Scientist: The target is a DUF3168 domain-containing protein: MSGPYDVLADAYAALLELTERVYLPDQSLPDDETPLIRLDLIGWTDRARYGSASALTRIQVSVWANSLDAAISLHQQARERLVGLRYRPDGGGQLSDPDTKQFGWRADYRR

The starting binder is a nanobody, numbered sequentially rather than by an antibody scheme: DVQLQASGGGSVQAGGSLRLSCVASQNIFEFYPSGWYRQVPGSQRERVALIFGSKIVYAGSVEGRFTISRDNAKNSIYLQMNNLKPEDSAVYYCRAVAKNDYWGQGTQVTVSS

Folding the sequences together gives this model.
Amino acid sequence: MSGPYDVLADAYAALLELTERVYLPDQSLPDDETPLIRLDLIGWTDRARYGSASALTRIQVSVWANSLDAAISLHQQARERLVGLRYRPDGGGQLSDPDTKQFGWRADYRR
Amino acid sequence: DVQLQASGGGSVQAGGSLRLSCVASQNIFEFYPSGWYRQVPGSQRERVALIFGSKIVYAGSVEGRFTISRDNAKNSIYLQMNNLKPEDSAVYYCRAVAKNDYWGQGTQVTVSS
Repeated sequence: MSGPYDVLADAYAALLELTERVYLPDQSLPDDETPLIRLDLIGWTDRARYGSASALTRIQVSVWANSLDAAISLHQQARERLVGLRYRPDGGGQLSDPDTKQFGWRADYRR
Repeated sequence: DVQLQASGGGSVQAGGSLRLSCVASQNIFEFYPSGWYRQVPGSQRERVALIFGSKIVYAGSVEGRFTISRDNAKNSIYLQMNNLKPEDSAVYYCRAVAKNDYWGQGTQVTVSS
């Protein structure tokens, strides 16, 4: 069976070029092992146009690193890979985790 | 809890073939990114092949010579390695990235000139 994450397979493979620590929605993240990328499937939306319908896939890419500069840099590289796969960026922002003191950047993409 | 058991390594002459096997204790390869990595002493592990759903990707250095496959009935993935070269000598590890990040124990491949 192609699992429910099969729609993510090309994005997952592209992000693996940046780090071996790429995680899917149901995976536990390591506490201390950065840099890492989390890839989430956050939605699916029908779009209708002149009697036809198309579906959009919405994904969220979160990167975590031990500095803000590293998180932003990793995210920029991820963005380039996803744009190459015809994803369009659709918002984002900084994250922080006060418990681990790690820095994150999260962005949404749709295709 | 999932265990991965790698096997099939050995010594061969350049140009030879080997087939590696990795058996999981649960049906994990069907649903999750899985693959083969290799490591020579003093270097980082490098990805050799990935299989995730219908997506298969190879490292450029092995494309055309190695083939990854999956047999869900046997909870197994395989790496068929043809036209082996001395630079393919390494410990080969299978990996599955599921609820946790699982690695096999490794199997040695040695290719002689």

Colleague: Every structure here is modelled, and every effect on binding is predicted from those models rather than measured.

Scientist: What happens if the binder swaps glutamate 30 to glutamine and lysine 99 to arginine?

Colleague: The mutant ranks about the same, so the parent sequence stays. In CDR1, Glu30 only grazes the target's Met1, and Gln30 finds no lasting partner. In CDR3, Lys99 makes a backbone-to-backbone hydrogen bond with target Ser28, whereas Arg99 just brushes Asp26, Gln27 and Ser28. Binder Ser54 also loses a backbone hydrogen bond to target Asp6, at no evident cost.

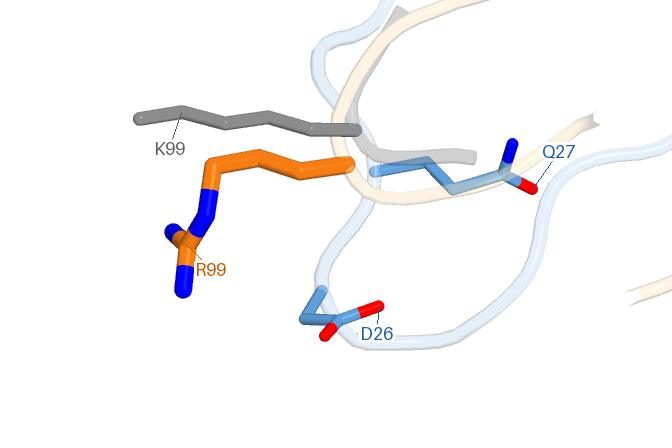
Lysine 99 to arginine near target Asp26 and Gln27, with the old side chain gray, the new one orange and target residues blue. Only one of the repeated predictions is pictured each time, with dashes for its possible hydrogen bonds; the discussion ignores those that don't recur across predictions.

Scientist: How about glutamate 30 to methionine with phenylalanine 52 to aspartate?

Colleague: That is a large predicted loss. Phe52, in CDR2, rests against the target's Tyr5, Ala9, Tyr12 and Leu24. The mutant cannot be placed reliably, so its contacts are unknown. Burying a charge against that largely nonpolar patch is probably costly, though the two swaps aren't separated.

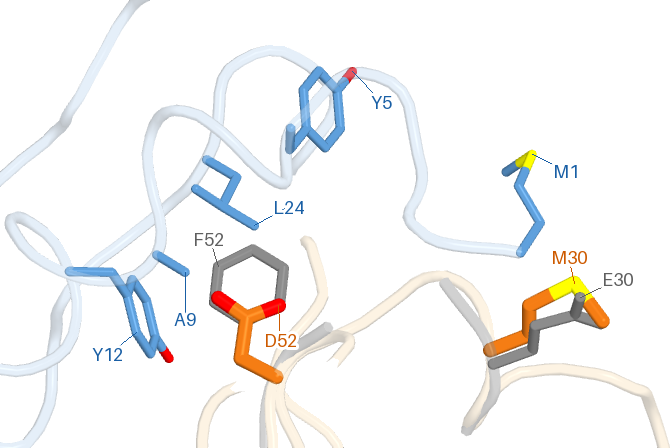
Phenylalanine 52 to aspartate and glutamate 30 to methionine, overlaid on the parent's pose, with target Met1, Tyr5, Ala9, Tyr12 and Leu24.

Scientist: And tyrosine 32 to phenylalanine with lysine 99 to serine?

Colleague: The ranking hardly moves, and neither swap is kept. Tyr32 in CDR1 leans on target Tyr5, while Phe32 has no consistent contact. Ser99 gives up the bond to target Ser28 and only skims Gln27. Both original contacts therefore look dispensable.

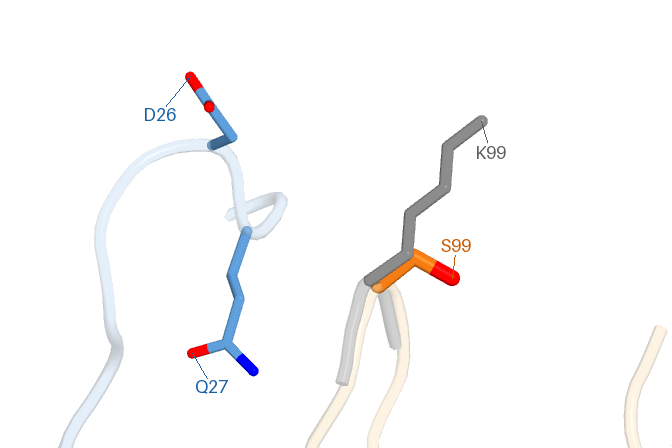
Lysine 99 to serine, beside target Asp26 and Gln27.

Scientist: What comes of proline 33 to glutamine and arginine 95 to leucine?

Colleague: This mutant ranks far lower. Pro33 in CDR1 sits against target Tyr12 and Leu24, and Arg95 in CDR3 forms a salt bridge with target Glu20. No trustworthy arrangement emerges after the swaps. Glutamine puts a flexible polar chain where a compact ring fits, and leucine cannot pair with a charge, so either could be responsible.

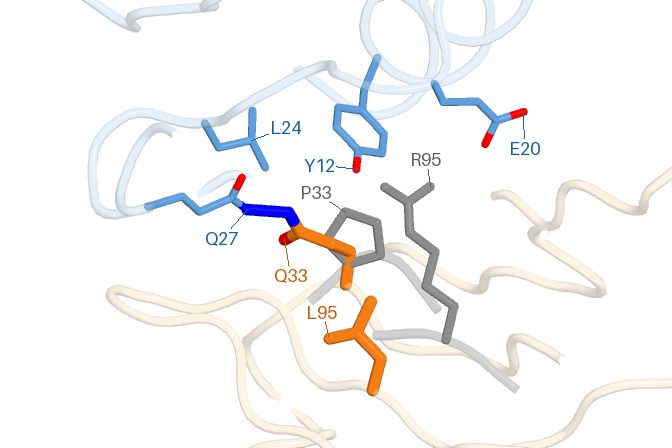
Proline 33 to glutamine and arginine 95 to leucine, with target Tyr12, Glu20, Leu24 and Gln27.

Scientist: Suppose the swaps are proline 33 to tryptophan and valine 97 to phenylalanine.

Colleague: The predicted loss is large, and the binder's placement becomes uncertain. In the parent sequence, Val97 in CDR3 lightly touches target Tyr12 and Gln27, so both swaps add bulk near Tyr12. Crowding is a reasonable guess, since even a hydrophobic side chain needs room.

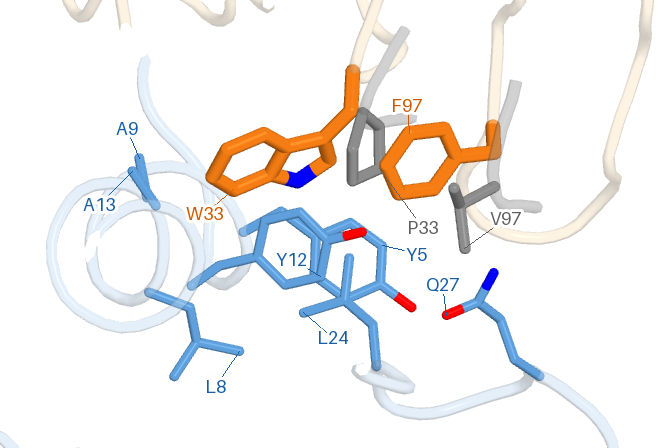
Proline 33 to tryptophan and valine 97 to phenylalanine, near target Tyr12, Leu24 and Gln27.

Scientist: What about valine 57 to tyrosine with lysine 99 to valine?

Colleague: It comes out roughly level, leaving the parent sequence in place. Val57 in CDR2 scarcely reaches target Ala13, while Tyr57 lies against it and hydrogen-bonds to the backbone of Asp10. Binder Ser54 gains a hydrogen bond to target Asp6, but binder Lys55 comes off Ala13. Val99 preserves the bond to target Ser28, which uses only backbone atoms and so doesn't require lysine.

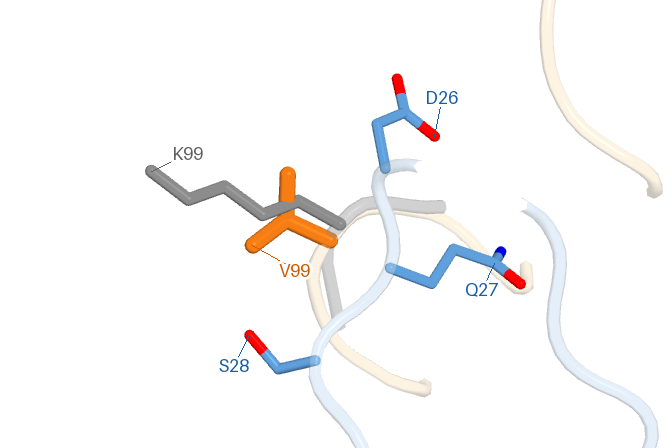
Lysine 99 to valine, alongside target Asp26, Gln27 and Ser28.

Scientist: How do valine 97 to alanine and asparagine 100 to tyrosine fare?

Colleague: The mutant ranks higher and becomes the parent sequence. Both old CDR3 residues make only glancing contacts. Now Ala97 has a backbone hydrogen bond to target Gln27, and Tyr100 lies against target Ser28. The smaller alanine may let the backbone approach this target loop while the ring supplies a broad surface, but neither swap can be credited alone.

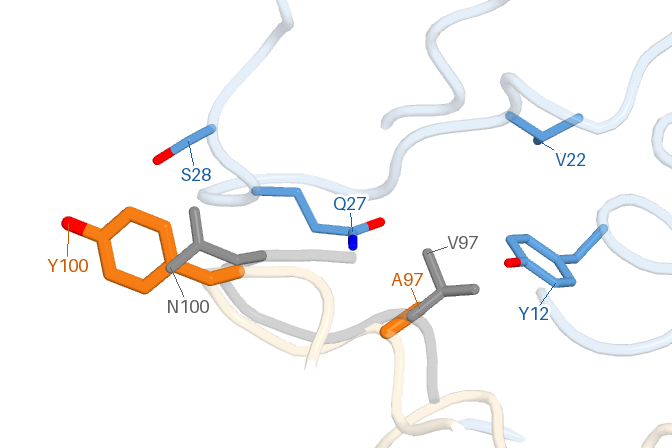
Valine 97 to alanine and asparagine 100 to tyrosine, with target Tyr12, Val22, Gln27 and Ser28.

Scientist: Next, phenylalanine 52 to leucine and lysine 55 to glycine?

Colleague: They bring a large predicted loss. Leu52 holds target Ala9 and Tyr12 but misses Tyr5 and Leu24. Lys55 in CDR2, which now stretches over target Ala9, Asp10 and Ala13, gives way to a glycine that hardly meets Ala9. Binder Val57 picks up Ala13, but binder Leu50 leaves target Ala13 and Leu16, and binder Ala98 loses its backbone bond to target Gln27. Shrinking both side chains seems to loosen the wider interface.

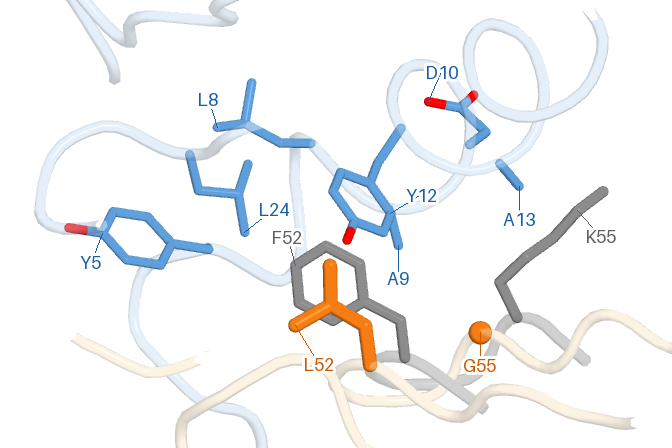
Phenylalanine 52 to leucine and lysine 55 to glycine, near target Tyr5, Ala9, Asp10, Tyr12, Ala13 and Leu24.

Scientist: What do phenylalanine 31 to tyrosine and lysine 99 to arginine do?

Colleague: The rank is essentially unchanged, and neither carries forward. Phe31 in CDR1 grazes target Tyr5, whereas Tyr31 settles on Gly3 and Pro4. Arg99 retains the backbone bond to target Ser28 this time. The added packing brings no clear benefit.

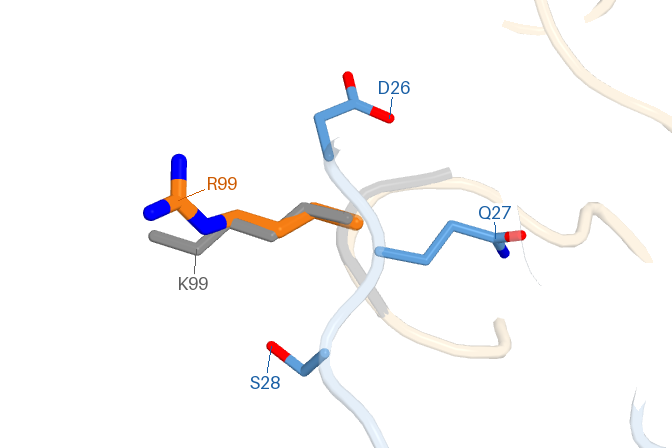
Lysine 99 to arginine, beside target Asp26, Gln27 and Ser28.

Scientist: And phenylalanine 31 to lysine with phenylalanine 52 to histidine?

Colleague: That ranks far lower. Lys31 has no stable contact, and His52 merely brushes target Tyr12. The binder shifts position, and its Lys55 loses target Ala13. Histidine is aromatic but smaller and more polar than phenylalanine, which suggests that a ring alone isn't enough here.

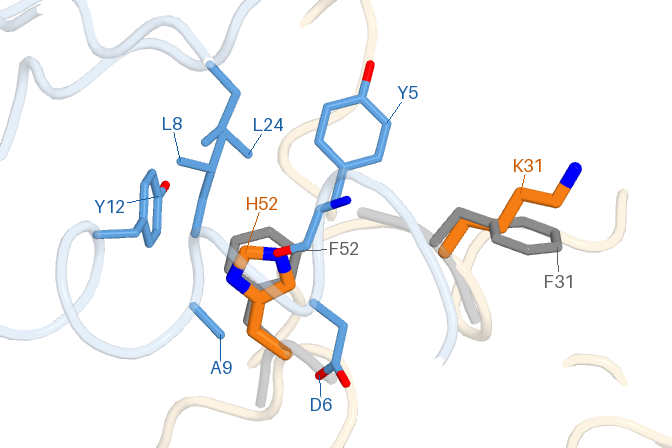
Phenylalanine 52 to histidine and phenylalanine 31 to lysine, near target Tyr5, Ala9, Tyr12 and Leu24.

Scientist: How about proline 33 to isoleucine and phenylalanine 52 to isoleucine?

Colleague: The prediction is a loss. Ile33 still meets target Tyr12 and Leu24, while Ile52 covers Ala9, Tyr12 and Ala13 without reaching Tyr5 or Leu24. Binder Tyr32 gains contact with Tyr5, but binder Leu50 leaves Tyr12 and Ala13, and framework Tyr37 loses its hydrogen bond to target Glu20. Both replacements are nonpolar, so shape is the likelier problem.

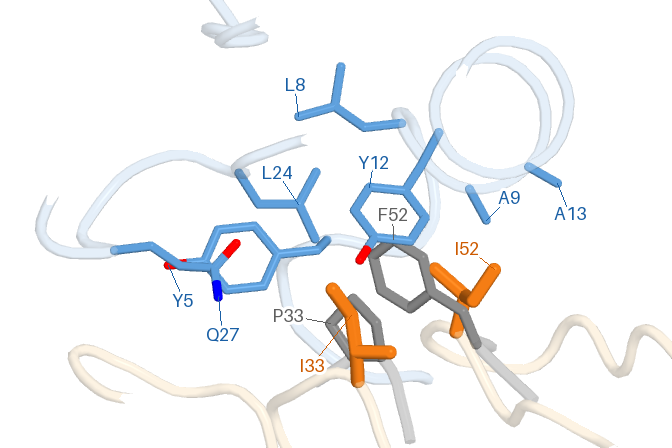
Phenylalanine 52 to isoleucine and proline 33 to isoleucine, near target Tyr5, Ala9, Tyr12, Ala13 and Leu24.

Scientist: What follows from glutamate 30 to arginine and valine 57 to threonine?

Colleague: A predicted gain, making this the new parent sequence. Glu30 has no persistent partner, but Arg30 lies against target Met1, perhaps because its longer chain offers more reach. Thr57, like valine, only skims target Ala13. The visible change is at position 30, although a contribution from threonine can't be excluded.

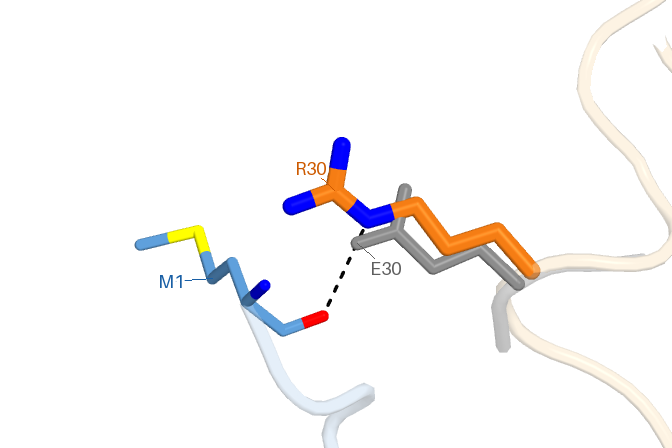
Glutamate 30 to arginine, beside target Met1.

Scientist: Then phenylalanine 31 to tryptophan with proline 33 to isoleucine?

Colleague: It ranks much lower. In the current parent sequence, Phe31 rests on target Gly3 and Pro4, and Pro33 on Tyr12 and Leu24. The mutant has no dependable pose to compare. Ile33 keeps its contacts in an earlier mutant, so the bulky tryptophan or the combination may be the added difficulty.

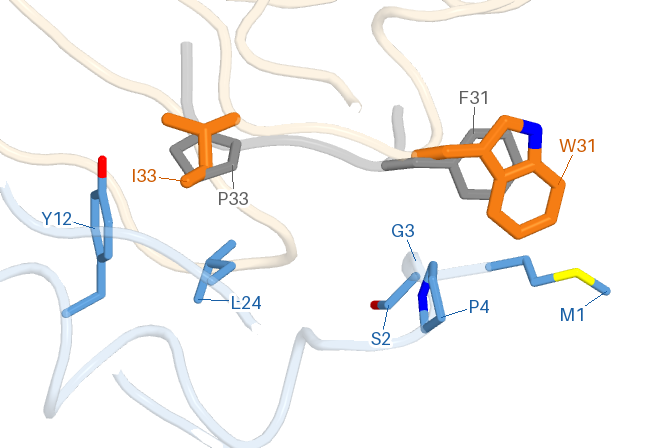
Phenylalanine 31 to tryptophan and proline 33 to isoleucine, near target Gly3, Pro4, Tyr12 and Leu24.

Scientist: What about arginine 30 to phenylalanine and lysine 55 to tyrosine?

Colleague: This one ranks lower. Phe30 touches target Ser2 as well as Met1, and Tyr55 covers the same target residues as lysine: Ala9, Asp10 and Ala13. Binder Phe31 slips off target Gly3, but the contacts don't really explain the result. Removing positive charge near an acidic surface is one possibility.

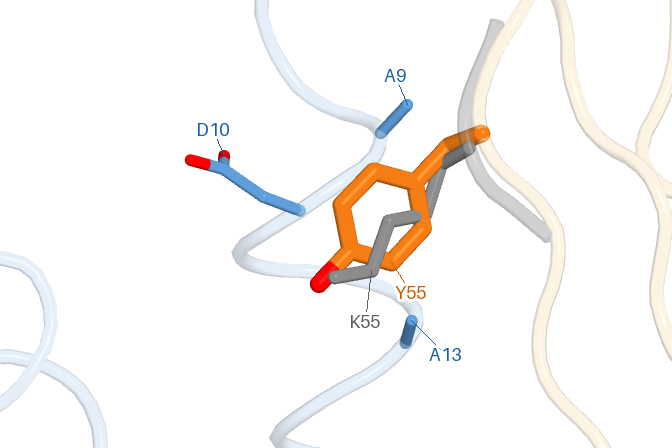
Lysine 55 to tyrosine, with target Ala9, Asp10 and Ala13.

Scientist: How does phenylalanine 31 to arginine go with leucine 50 to lysine?

Colleague: The predicted loss is large, with no reliable placement on the target. Leu50 in CDR2 normally nestles against the target's helical Tyr12, Ala13 and Leu16, where a charged lysine would probably be poorly accommodated. The ring that covers target Gly3 and Pro4 disappears too.

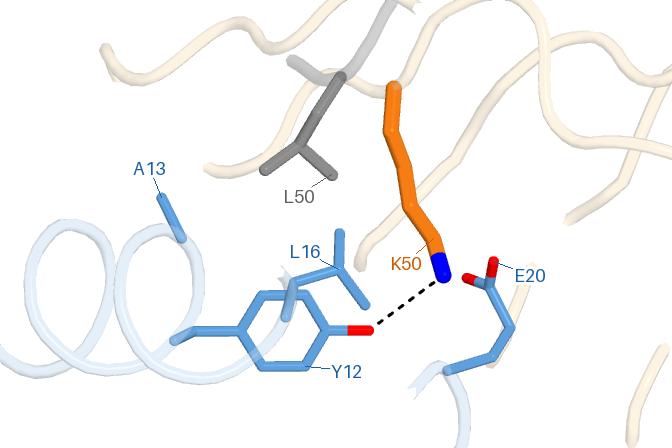
Leucine 50 to lysine, with target Tyr12, Ala13, Leu16 and Glu20.

Scientist: And phenylalanine 31 to threonine with proline 33 to leucine?

Colleague: That mutant ranks far lower, and its contacts cannot be assigned with confidence. Threonine offers less surface for target Gly3 and Pro4. Leucine lacks proline's backbone constraint, which may help hold CDR1 against target Tyr12 and Leu24.

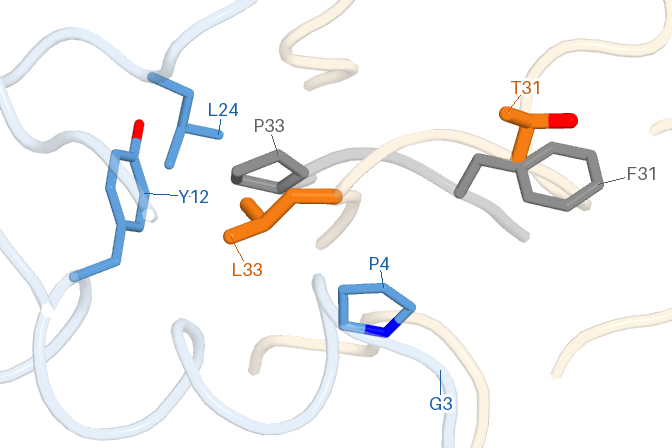
Proline 33 to leucine and phenylalanine 31 to threonine, with target Gly3, Pro4, Tyr12 and Leu24.

Scientist: What happens with arginine 30 to valine and phenylalanine 52 to valine?

Colleague: A large loss is predicted. Val30 lets go of target Met1, and Val52 keeps only Ala9 and Tyr12. Binder Phe31 loses target Gly3, although binder Ser54 gains a backbone hydrogen bond to target Asp6. Valine seems too short to span the patch that phenylalanine covers.

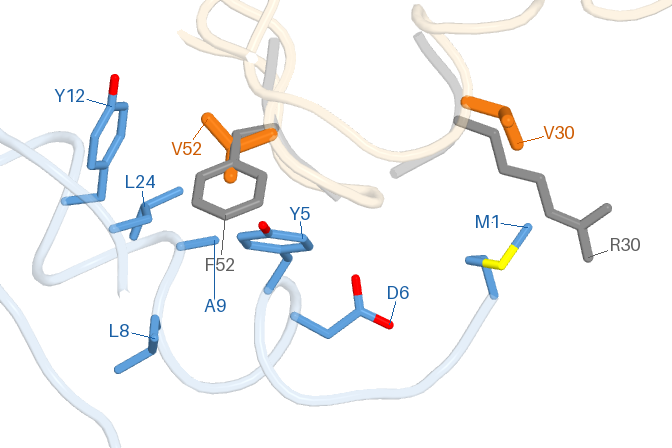
Phenylalanine 52 to valine and arginine 30 to valine, near target Met1, Tyr5, Ala9, Tyr12 and Leu24.

Scientist: What if phenylalanine 52 to valine comes with phenylalanine 31 to asparagine?

Colleague: It also ranks far lower. Val52 again reaches just target Ala9 and Tyr12, and Asn31 trades Gly3 and Pro4 for a faint touch on Tyr5. Binder Arg30 loses target Met1, and binder Leu50 loses target Ala13 and Leu16. The shared valine is the natural suspect, though it never appears alone.

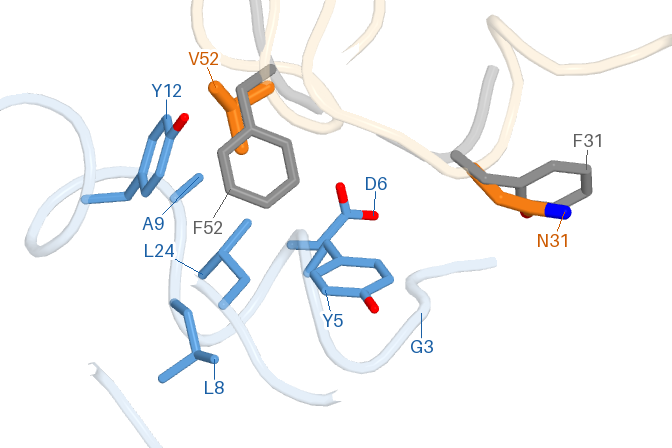
Phenylalanine 52 to valine and phenylalanine 31 to asparagine, near target Gly3, Tyr5, Ala9, Tyr12 and Leu24.

Scientist: Which design is best overall?

Colleague: The one carrying glutamate 30 to arginine, valine 57 to threonine, valine 97 to alanine and asparagine 100 to tyrosine. It ranks far higher than the start, with moderate confidence in its predicted interface. Its sequence is: DVQLQASGGGSVQAGGSLRLSCVASQNIFRFYPSGWYRQVPGSQRERVALIFGSKITYAGSVEGRFTISRDNAKNSIYLQMNNLKPEDSAVYYCRAAAKYDYWGQGTQVTVSS

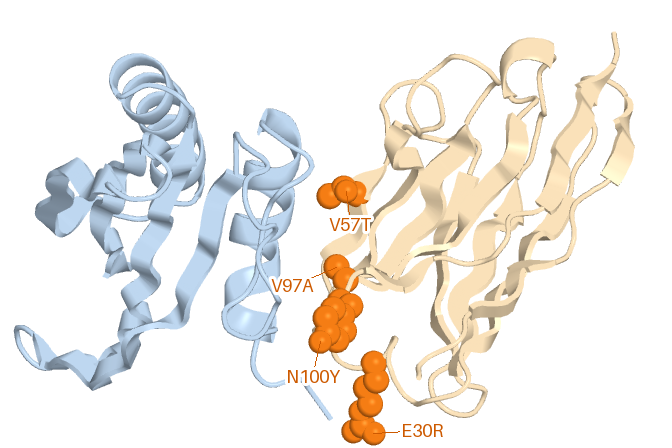
The whole final complex, with the target pale blue, the binder pale orange and side chains that differ from the start as orange spheres.

Scientist: So what does this target want from a binder?

Colleague: The predictions favor a closely fitted nonpolar core around target Tyr12: a compact Pro33, an aliphatic Leu50, and a Phe52 ring broad enough to reach target Tyr5 and Leu24. Beside it, the binder's framework meets target Glu20 with a hydrogen bond from Tyr37 and a salt bridge from Arg47, though neither position is varied.

At the edges, they favor small Ala97 paired with aromatic Tyr100, with the CDR3 backbone bonding to target Gln27 and Ser28. They also favor a long Arg30 against target Met1, paired with Thr57, while binder Phe31 covers target Gly3 and Pro4 and binder Lys55 lies along the target helix. Binder position 99 tolerates varied side chains.

The swaps all come in pairs, so individual effects are inferred. Still, every mutant that replaces Pro33, Leu50 or Phe52 ranks lower. The predictions argue against putting charged or polar groups in that core, shrinking Phe52 or enlarging Pro33, and against assuming that an extra contact at the edge means a gain.